# Fitting an antibody Fv to an ArsR-family regulator

A protein surface rich in charged and polar side chains is already well served by water, and a binder has to replace the interactions it displaces. This site on a bacterial transcriptional regulator of the ArsR family posed that problem, with glutamates, aspartates, arginines and glutamines surrounding only a few nonpolar residues.

Target sequence: MSIEEMELGADQAVSLLKAMANRHRLIILCCLQGGELSVGELNQKIGLSQSALSQHLALLRRDQLVKTRKEAQTVYYSLRSAEVEAIIATLHNLYCAS

Starting Fv: VH: DVKLVESGGGLVKPGGSLKLSCAASGFTFSDYYMSWVRQTPEKRLEWVAIIRWDSGATYYSDSVKGRFTISRDNAKNTLYLQMSSLKSEDTAMYYCTRVDKKGVYYYGLHYWGQGTSVTVSS VL: DIQMTQSPASLSASVGETVTITCRASGNINYRLAWYQQKQGKSPQLLVYNADELADGVPSRFSGSGSGTQYSLKINSLQPEDFGSYYCQHANLFPWTFGGGTKLEIK

Computed backbone of the complex, before any changes:
């Protein structure tokens, strides 16, 4: 791997880490590890106001870390990024495994 | 409006050199990765090279590495491709492209120039 | 390097029909797939990015789908302006490679 290839990878990695660097967004991403959840299910698990949760979900969607699926009037969120899945699994093992 | 205009193509013999230019307008040129993509006579698309906004990182396809140099002049809003040791396989239409990002991910090539033709023939 | 295998290489269809073009990646590209349309004599134009998102101004009769290594572009109710060539491209790690293209011709 050349220095140039490392630089391109580093730019994307830094952007990803910055997008994840918020306690509420990390918790949302952790909740989604097991599969998709509706906004209502996320709100039950996370002690945020509905408007604050919606703001974090919008940021995660804008940054392409989550995707949505509509079924009737319900919106489901799921993880979109294999890198996010790997990072969240690692953090879970380091901070939550014991 | 975003506009990319390539120039500098032409007919060259094998082993020769050409320098392609791409004039950019309608956006802040120094904010973007820029790249070159070529289309062969068989209509195959091949990515050639990419350069970061500050010229601090470049990457080349294996087929051109060591022979081509991508560069940019942010004061002139211009992207360059210096081609050397040209081979018949380098015959193609060369496109200047802007590399666009949404959120964390680079997603594709939204803006393309009209292309400049390079023919390597003896 | 990830290789993109695009099929079919050519396709004939009539106005009003629905067609599907497919791309297979040699490894997981995590939805980072773009579709381009190229009309004869013109440069390629982005249609779809991130597998299923339409670029601005692209009609809703176009749709992208897929995950992992398998992706598709579907064109519902073909219009005369839809005939031309289509290319997929992965936008995962460099190098960004393209499929071999699909020429969509009027029947």
């Amino acid at each position: 791997m050349s220095i140039e290839e490392m630089e391109l990878g580093a730019d994307q990695a830094v952007s990803l880490l910055k997008a994840m660097a918020n306690r509420h967004r990390l918790i949302i991403l952790c909740c989604l590890q097991g599969g998709e959840l509706s906004v209502g299910e996320l709100n039950q698990k996370i002690g945020l106001s509905q408007s604050a949760l919606s703001q974090h979900l919008a940021l995660l969607r804008r940054d392409q870390l989550v995707k949505t699926r509509k079924e009737a009037q319900t919106v489901y969120y799921s993880l979109r990024s294999a890198e996010v899945e790997a990072i969240i699994a690692t953090l879970h093992n380091l901070y939550c495994a014991s | 409006d975003v506009k990319l205009v390539e120039s500098g193509g032409g007919l060259v013999k094998p082993g020769g050199s050409l320098k392609l230019s791409c004039a950019a307008s309608g956006f802040t040129f120094s904010d973007y990765y820029m790249s070159w993509v070529r289309q062969t006579p068989e209509k195959r698309l091949e990515w050639v090279a990419i350069i970061r906004w500050d010229s601090g990182a470049t990457y080349y396809s294996d087929s051109v590495k060591g022979r081509f140099t991508i560069s940019r002049d942010n004061a002139k809003n211009t992207l360059y491709l210096q081609m050397s040791s040209l081979k018949s396989e380098d015959t193609a239409m060369y496109y200047c492209t802007r590399v666009d990002k949404k959120g964390v991910y680079y997603y594709g090539l939204h803006y393309w120039g009209q292309g400049t033709s390079v023919t390597v023939s003896s | 390097d990830i290789q993109m295998t695009q099929s079919p290489a050519s396709l004939s269809a009539s106005v009003g029909e629905t067609v599907t073009i497919t791309c297979r990646a040699s490894g997981n590209i995590n939805y980072r797939l773009a579709w381009y349309q190229q009309k004869q004599g013109k440069s390629p134009q982005l249609l779809v990015y991130n597998a299923d998102e339409l670029a601005d101004g692209v009609p809703s009769r176009f749709s992208g789908s897929g995950s992992g290594t398998q992706y598709s572009l579907k064109i519902n109710s073909l219009q005369p302006e839809d005939f031309g060539s289509y290319y997929c491209q992965h936008a995962n790690l460099f190098p960004w490679t393209f499929g071999g293209g699909t020429k969509l011709e009027i029947k």

All structures and outcomes here came from computational prediction rather than measurement, and real binding may differ. Binder residues are marked VH or VL, and residues without a chain label belong to the target. Numbering runs sequentially along each chain and follows no antibody scheme. Each round applied a mutation to the template, meaning the best design up to that point.

## The CDR-L1 and CDR-H3 loops

Round 1 tested VL N30→W, and the predicted effect on binding was a probable wash. The mutation replaced a small amide in CDR-L1 with a large indole. Neither the starting Fv nor the variant could be placed reliably on the target, so no contacts could be assigned, and VL N30 stayed.

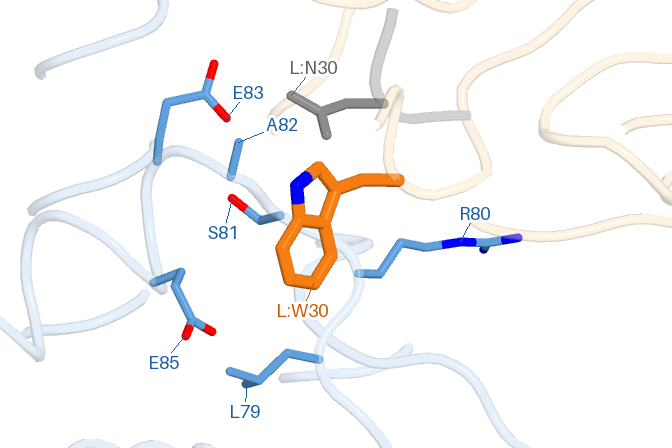
VL N30→W near target residues R80, S81, A82 and E83, with the old side chain in gray, the new one in orange and the target's residues in blue. Here and below, any dashes link polar atoms that lie close in one sampled model; a bond that most other predictions lack is treated as absent in the text.

With VH K102→D in round 2, the predicted affinity for the target fell. This reversed a charge in CDR-H3 and shortened the side chain. The binding geometry was still uncertain, so the loss could not be traced to any particular repulsion, and the template kept its lysine.

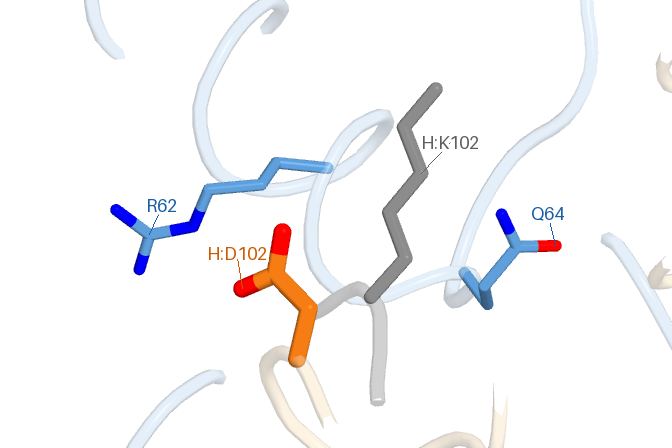
VH K102→D with target residues R62 and Q64.

In round 3, the VH G103→S variant's modelled engagement with the target likely faded. Glycine allows backbone conformations that other residues adopt poorly, and CDR-H3 may have needed that freedom, although there was no dependable pose to support the idea. The glycine was retained.

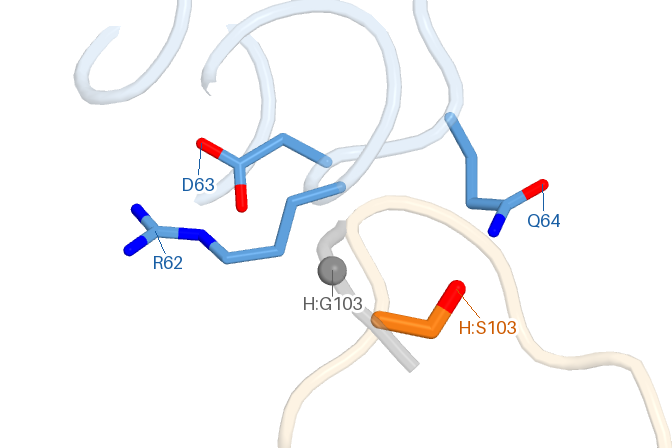
VH G103→S with target residues R62, D63 and Q64.

Round 4 built VH Y105→F from the template, and it was predicted to be neither a stronger nor a weaker binder. The mutation removed a hydroxyl from CDR-H3 while keeping the ring. With the Fv's placement unresolved, this said little about the hydroxyl's value in a formed interface, and the tyrosine remained.

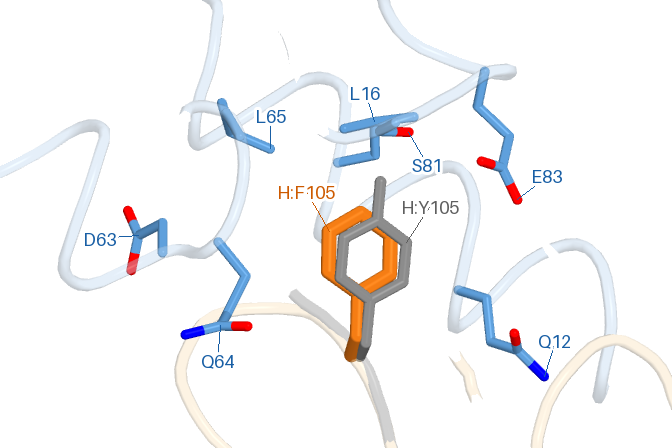
VH Y105→F with target residues including Q64, L65, S81 and E83.

Round 5 tested VL Y31→W, computed to be a probable improvement. The Fv now took a credible position on the target, with the new CDR-L1 tryptophan lying against R80. An indole offers a broad, electron-rich face that suits arginine, and this pairing may have helped settle the complex. The variant became the template.

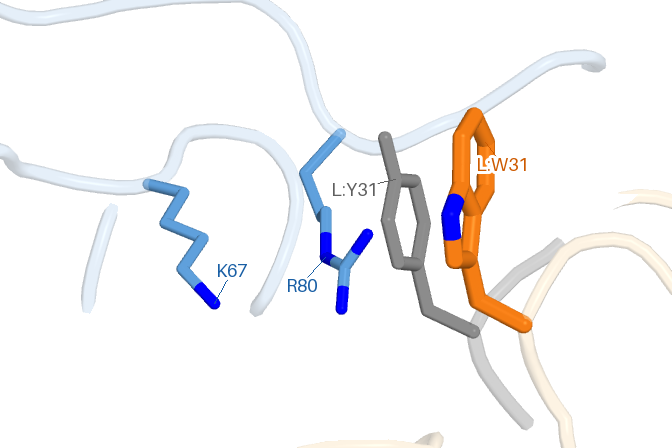
VL Y31→W with target residues K67 and R80.

## VH and the target's N-terminal helical region

With VH Y106→W in round 6, the predicted affinity rose sharply. The CDR-H3 tyrosine had only grazed Q12, whereas tryptophan hydrogen-bonded to it. In CDR-H2, VH A57 came to rest against E7, and VH T58 formed main-chain hydrogen bonds with the backbone of E4 and E5.

In exchange, the complex gave up the hydrogen bond from VH K101 to S15, the backbone bond between VH V104 and D63, and the salt bridge from VL R32 to E83. Such widespread changes suggested that the larger ring had reseated the Fv toward the target's N-terminus, so the Q12 bond was probably only part of the gain. The mutation was carried forward.

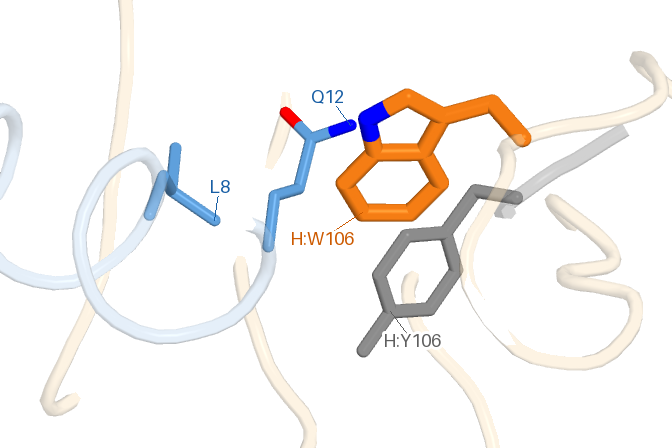
VH Y106→W with target residues L8 and Q12.

In round 7, the VH G56→L variant's predicted engagement likely intensified. The contacts did not explain why. Leucine, like glycine, made only glancing contact with E4 and E7 from CDR-H2, while the backbone hydrogen bonds from VH T58 to E5 and from VH K102 to Q64 disappeared. VH L56 joined the two tryptophans in the template.

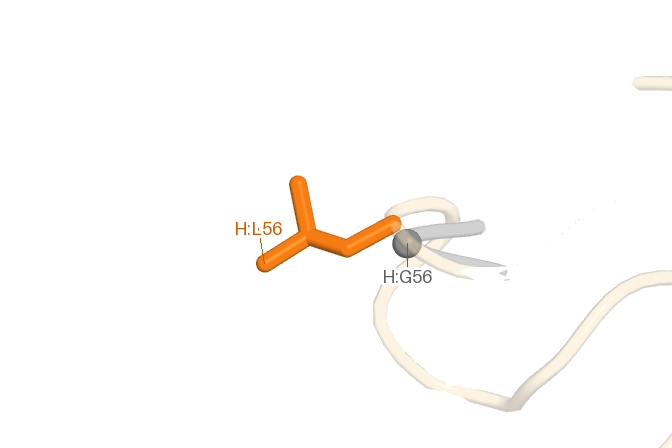
VH G56→L, with no target residue close enough to be drawn.

## CDR-L1 and the loop around R80

Round 8 built VL R32→S from this template, and it was predicted to be the weaker binder. Arginine had hydrogen-bonded to the backbone of R80, and serine also found a hydrogen bond to that residue. R80 gained contacts with VH Y105 and the VL N30 backbone, and the main-chain bond between VH V104 and D63 returned.

However, VH Y105 lost its packing against L65 and S81, as did VL N30 against A82. The long arginine may have supported a closer fit around this loop than the new contacts could provide, and it was kept.

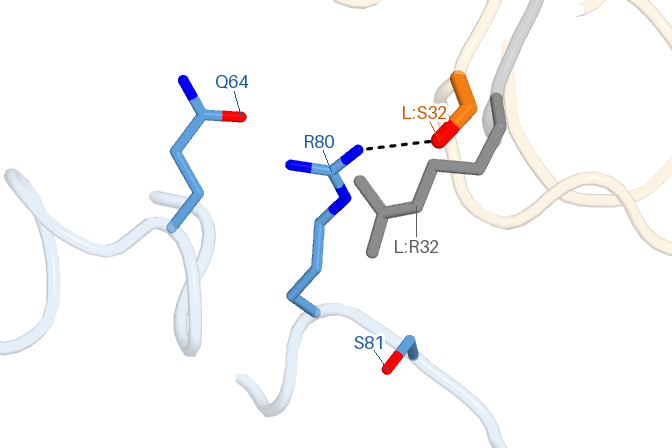
VL R32→S with target residues Q64, R80 and S81.

## The acidic residues around L8

Round 9 tested VH T58→D, a probable impairment in the prediction. The backbone hydrogen bond to E4 was lost, and the aspartate instead lay against that glutamate, bringing like charges together. Repulsion plausibly added to the cost of the missing bond. The VH K102 backbone regained its bond to Q64, but the mutation was not adopted.

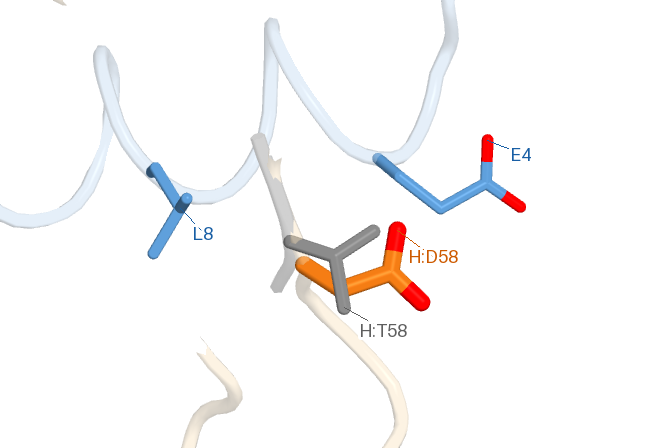
VH T58→D with target residues E4 and L8.

With VH Y59→R in round 10, the computed affinity stayed about where it was. The CDR-H2 tyrosine had rested against both E5 and L8. Arginine kept the E5 contact and added a salt bridge to it but let go of L8, while the bond from VH K102 to Q64 reappeared. The polar gains seemed to offset the lost nonpolar contact, and the template was unchanged.

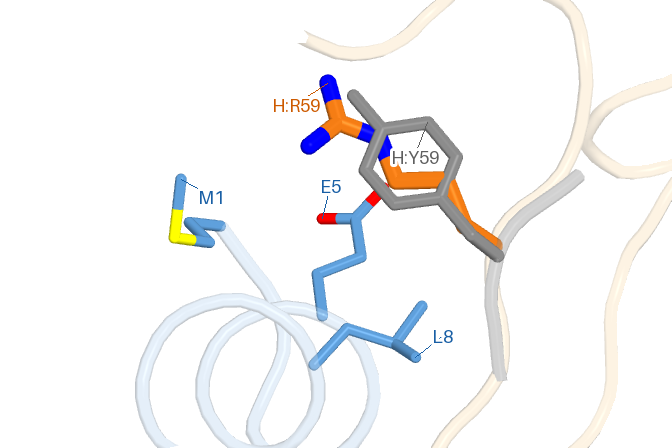
VH Y59→R with target residues M1, E5 and L8.

In round 11, the VH R52→S variant's modelled engagement likely faded. This CDR-H2 arginine had lain against E7 and D11 and formed salt bridges with both, taking advantage of acidic side chains about a helical turn apart. Serine, short and neutral, held no consistent contact with the target. Across the interface, VL N30 also lost its hydrogen bonds to E83 and the A82 backbone. The arginine stayed.

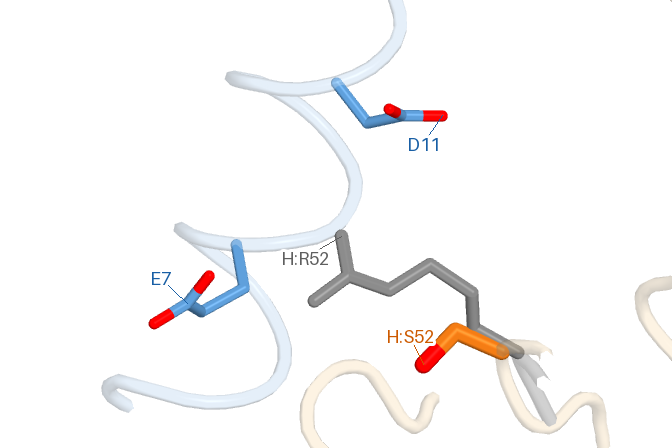
VH R52→S with target residues E7 and D11.

Round 12 introduced VH Y33→H into the template and gave a far weaker predicted binder. The CDR-H1 tyrosine had packed against L8 and hydrogen-bonded to D11, and histidine sustained neither interaction. It probably lacked the reach to serve both a nonpolar and an acidic neighbor.

The contacts of VH Y105 with S81 and of VL R32 with the R80 backbone went too. A new hydrogen bond from VH T58 to E4 and a salt bridge from VL R32 to E83 did not compensate, and the mutation was dropped.

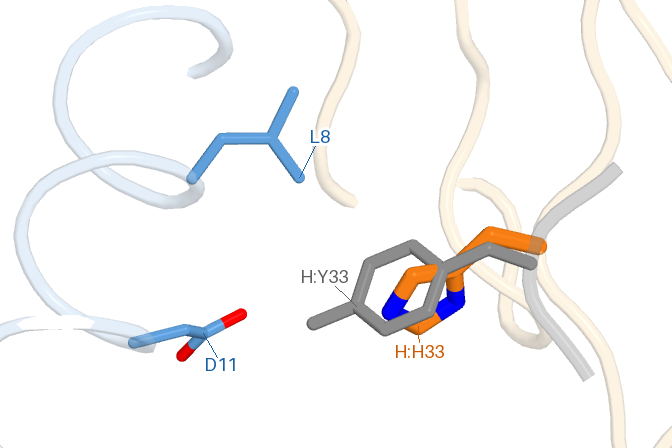
VH Y33→H with target residues L8 and D11.

## VL and the basic patch at K67 and R80

Round 13 tested the reversion VL W31→Y, computed to be a probable impairment. Tyrosine still lay against R80 and added a hydrogen bond to K67, while salt bridges formed from VL R32 to E83 and from VL E53 to R80. Yet VH Y105 again parted from S81, and VL R32 from the R80 backbone.

Exposed polar pairs often yield little because they compete with water, and the broader indole may have been worth more. The result agreed with round 5, and VL W31 remained.

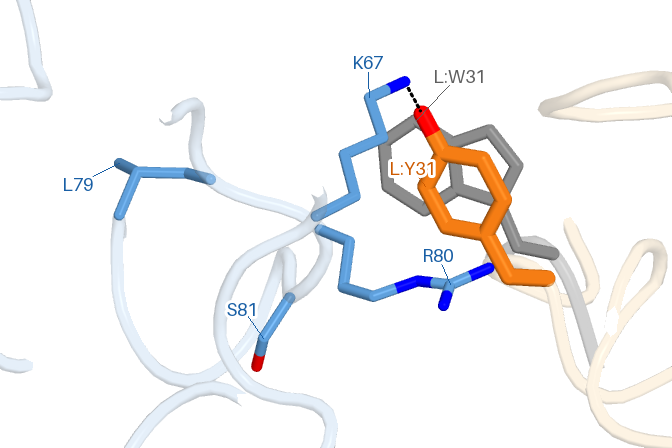
VL W31→Y with target residues K67, L79, R80 and S81.

## The VH surface around CDR-H2 and CDR-H3

With VH I50→L in round 14, the predicted affinity fell. Isoleucine had only brushed L8, whereas leucine packed against it, and the VH K102 bond to Q64 returned. These contacts did not account for the decline. Moving the side-chain branch may have disturbed packing within the Fv, and the template kept isoleucine.

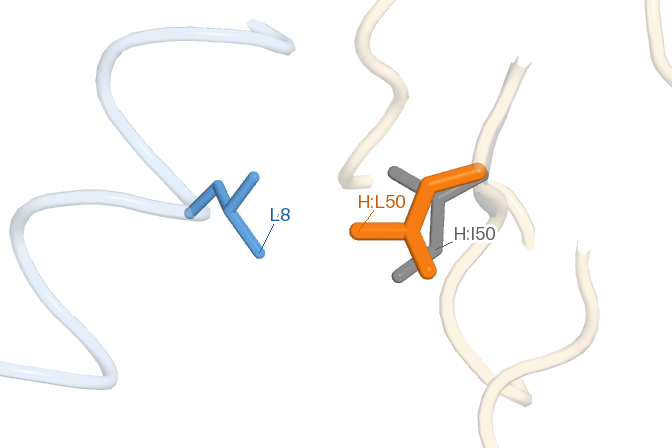
VH I50→L with target residue L8.

In round 15, the VH G103→P variant's computed engagement likely weakened. Glycine had sat at the edge of contact with R62 and D63, while proline lightly touched Q12 and S15, and VL N30 no longer packed against A82. Since serine had also fared poorly here, the loop probably needed glycine's flexibility or small size. The proline was discarded.

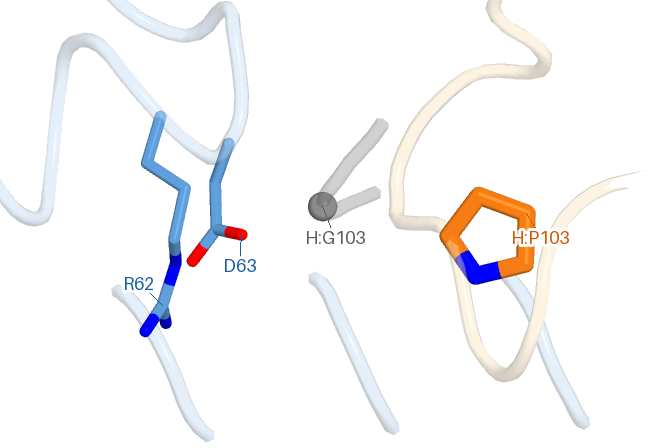
VH G103→P with target residues R62 and D63.

Round 16 built VH T58→A from the template, and it was expected to be the weaker binder. Alanine lost the backbone hydrogen bond to E4 and scarcely reached that residue, although VH K102 again bonded to Q64. A neutral replacement had now broken the same bond as aspartate, so repulsion was unlikely to be the whole explanation for round 9. The β-branched threonine may have held the main chain in a suitable shape, and it was retained.

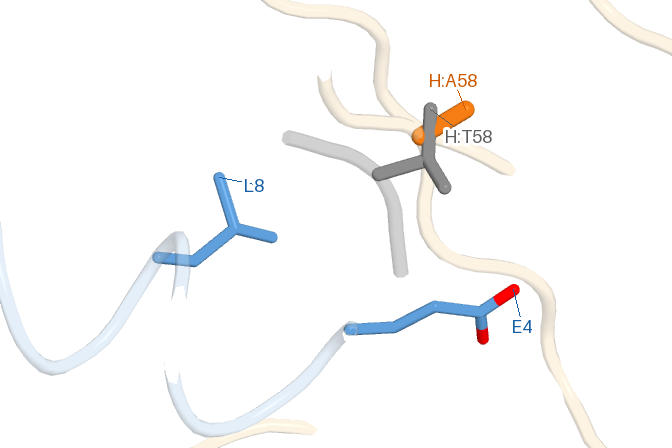
VH T58→A with target residues E4 and L8.

Round 17 tested VH R52→K, and the prediction was a probable impairment. Lysine preserved the salt bridges to E7 and D11 but not the packing against them. The backbone bond between VH T58 and E4 was lost, along with the VL N30 hydrogen bonds to A82 and E83. Together with the serine result, this suggested that the position needed arginine's flat guanidinium group as well as its charge. VH R52 was kept.

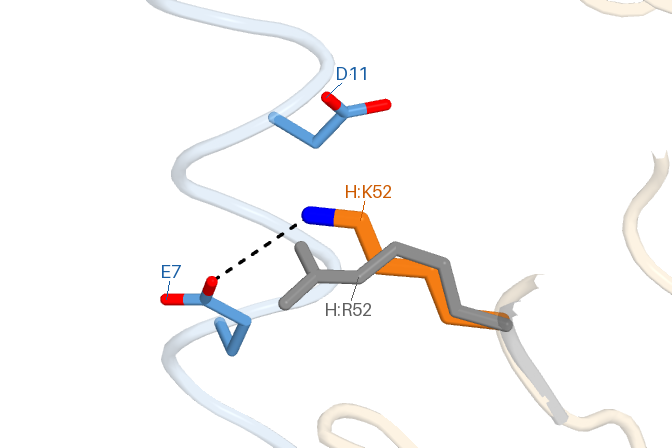
VH R52→K with target residues E7 and D11.

## The whole interface

The best design was the template established in round 7, carrying VL Y31→W + VH Y106→W + VH G56→L. It was predicted to bind far better than the starting Fv, although confidence in its modelled interface was only moderate.

Final Fv: VH: DVKLVESGGGLVKPGGSLKLSCAASGFTFSDYYMSWVRQTPEKRLEWVAIIRWDSLATYYSDSVKGRFTISRDNAKNTLYLQMSSLKSEDTAMYYCTRVDKKGVYWYGLHYWGQGTSVTVSS VL: DIQMTQSPASLSASVGETVTITCRASGNINWRLAWYQQKQGKSPQLLVYNADELADGVPSRFSGSGSGTQYSLKINSLQPEDFGSYYCQHANLFPWTFGGGTKLEIK

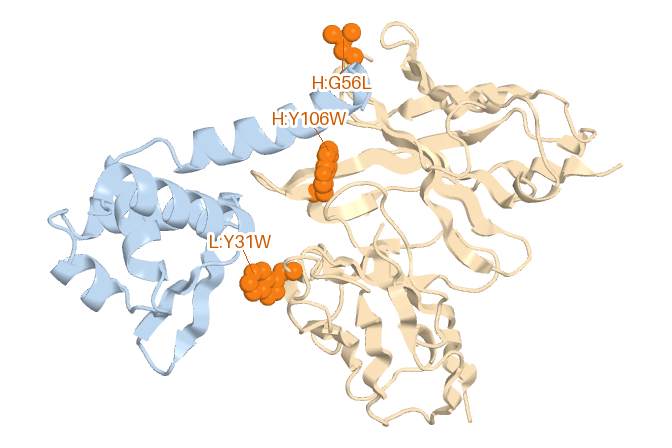
The whole final complex, with the target in pale blue, the binder in pale orange and the side chains that differ from the start as orange spheres.

On the target's acidic N-terminal region, the predictions favored side chains that combined packing with polar chemistry: tyrosine at VH 33 for L8 and D11, and arginine at VH 52 for E7 and D11. They preferred threonine at VH 58 for backbone pairing with E4, and tryptophan at VH 106, which in the final model packed against Q12 without its earlier hydrogen bond. Leucine at VH 56 and isoleucine at VH 50 were favored for reasons the contacts left open, while VH 59 accepted tyrosine or arginine.

Around R80, the predictions favored tryptophan at VL 31 and arginine at VL 32, along with glycine at VH 103 in the neighboring CDR-H3. VH Y105 lay among Q64, L65, S81 and E83. VL D52 formed salt bridges with K67 and R80, and VL E53 with R61, although neither acidic residue was varied.

The changes to avoid, by these predictions, were shortening VH Y33, VH R52 or VL R32, replacing VH G103, and putting aspartate or alanine at VH 58. Added hydrogen bonds and salt bridges were a poor guide on their own, since several variants gained them and were still predicted to bind more weakly.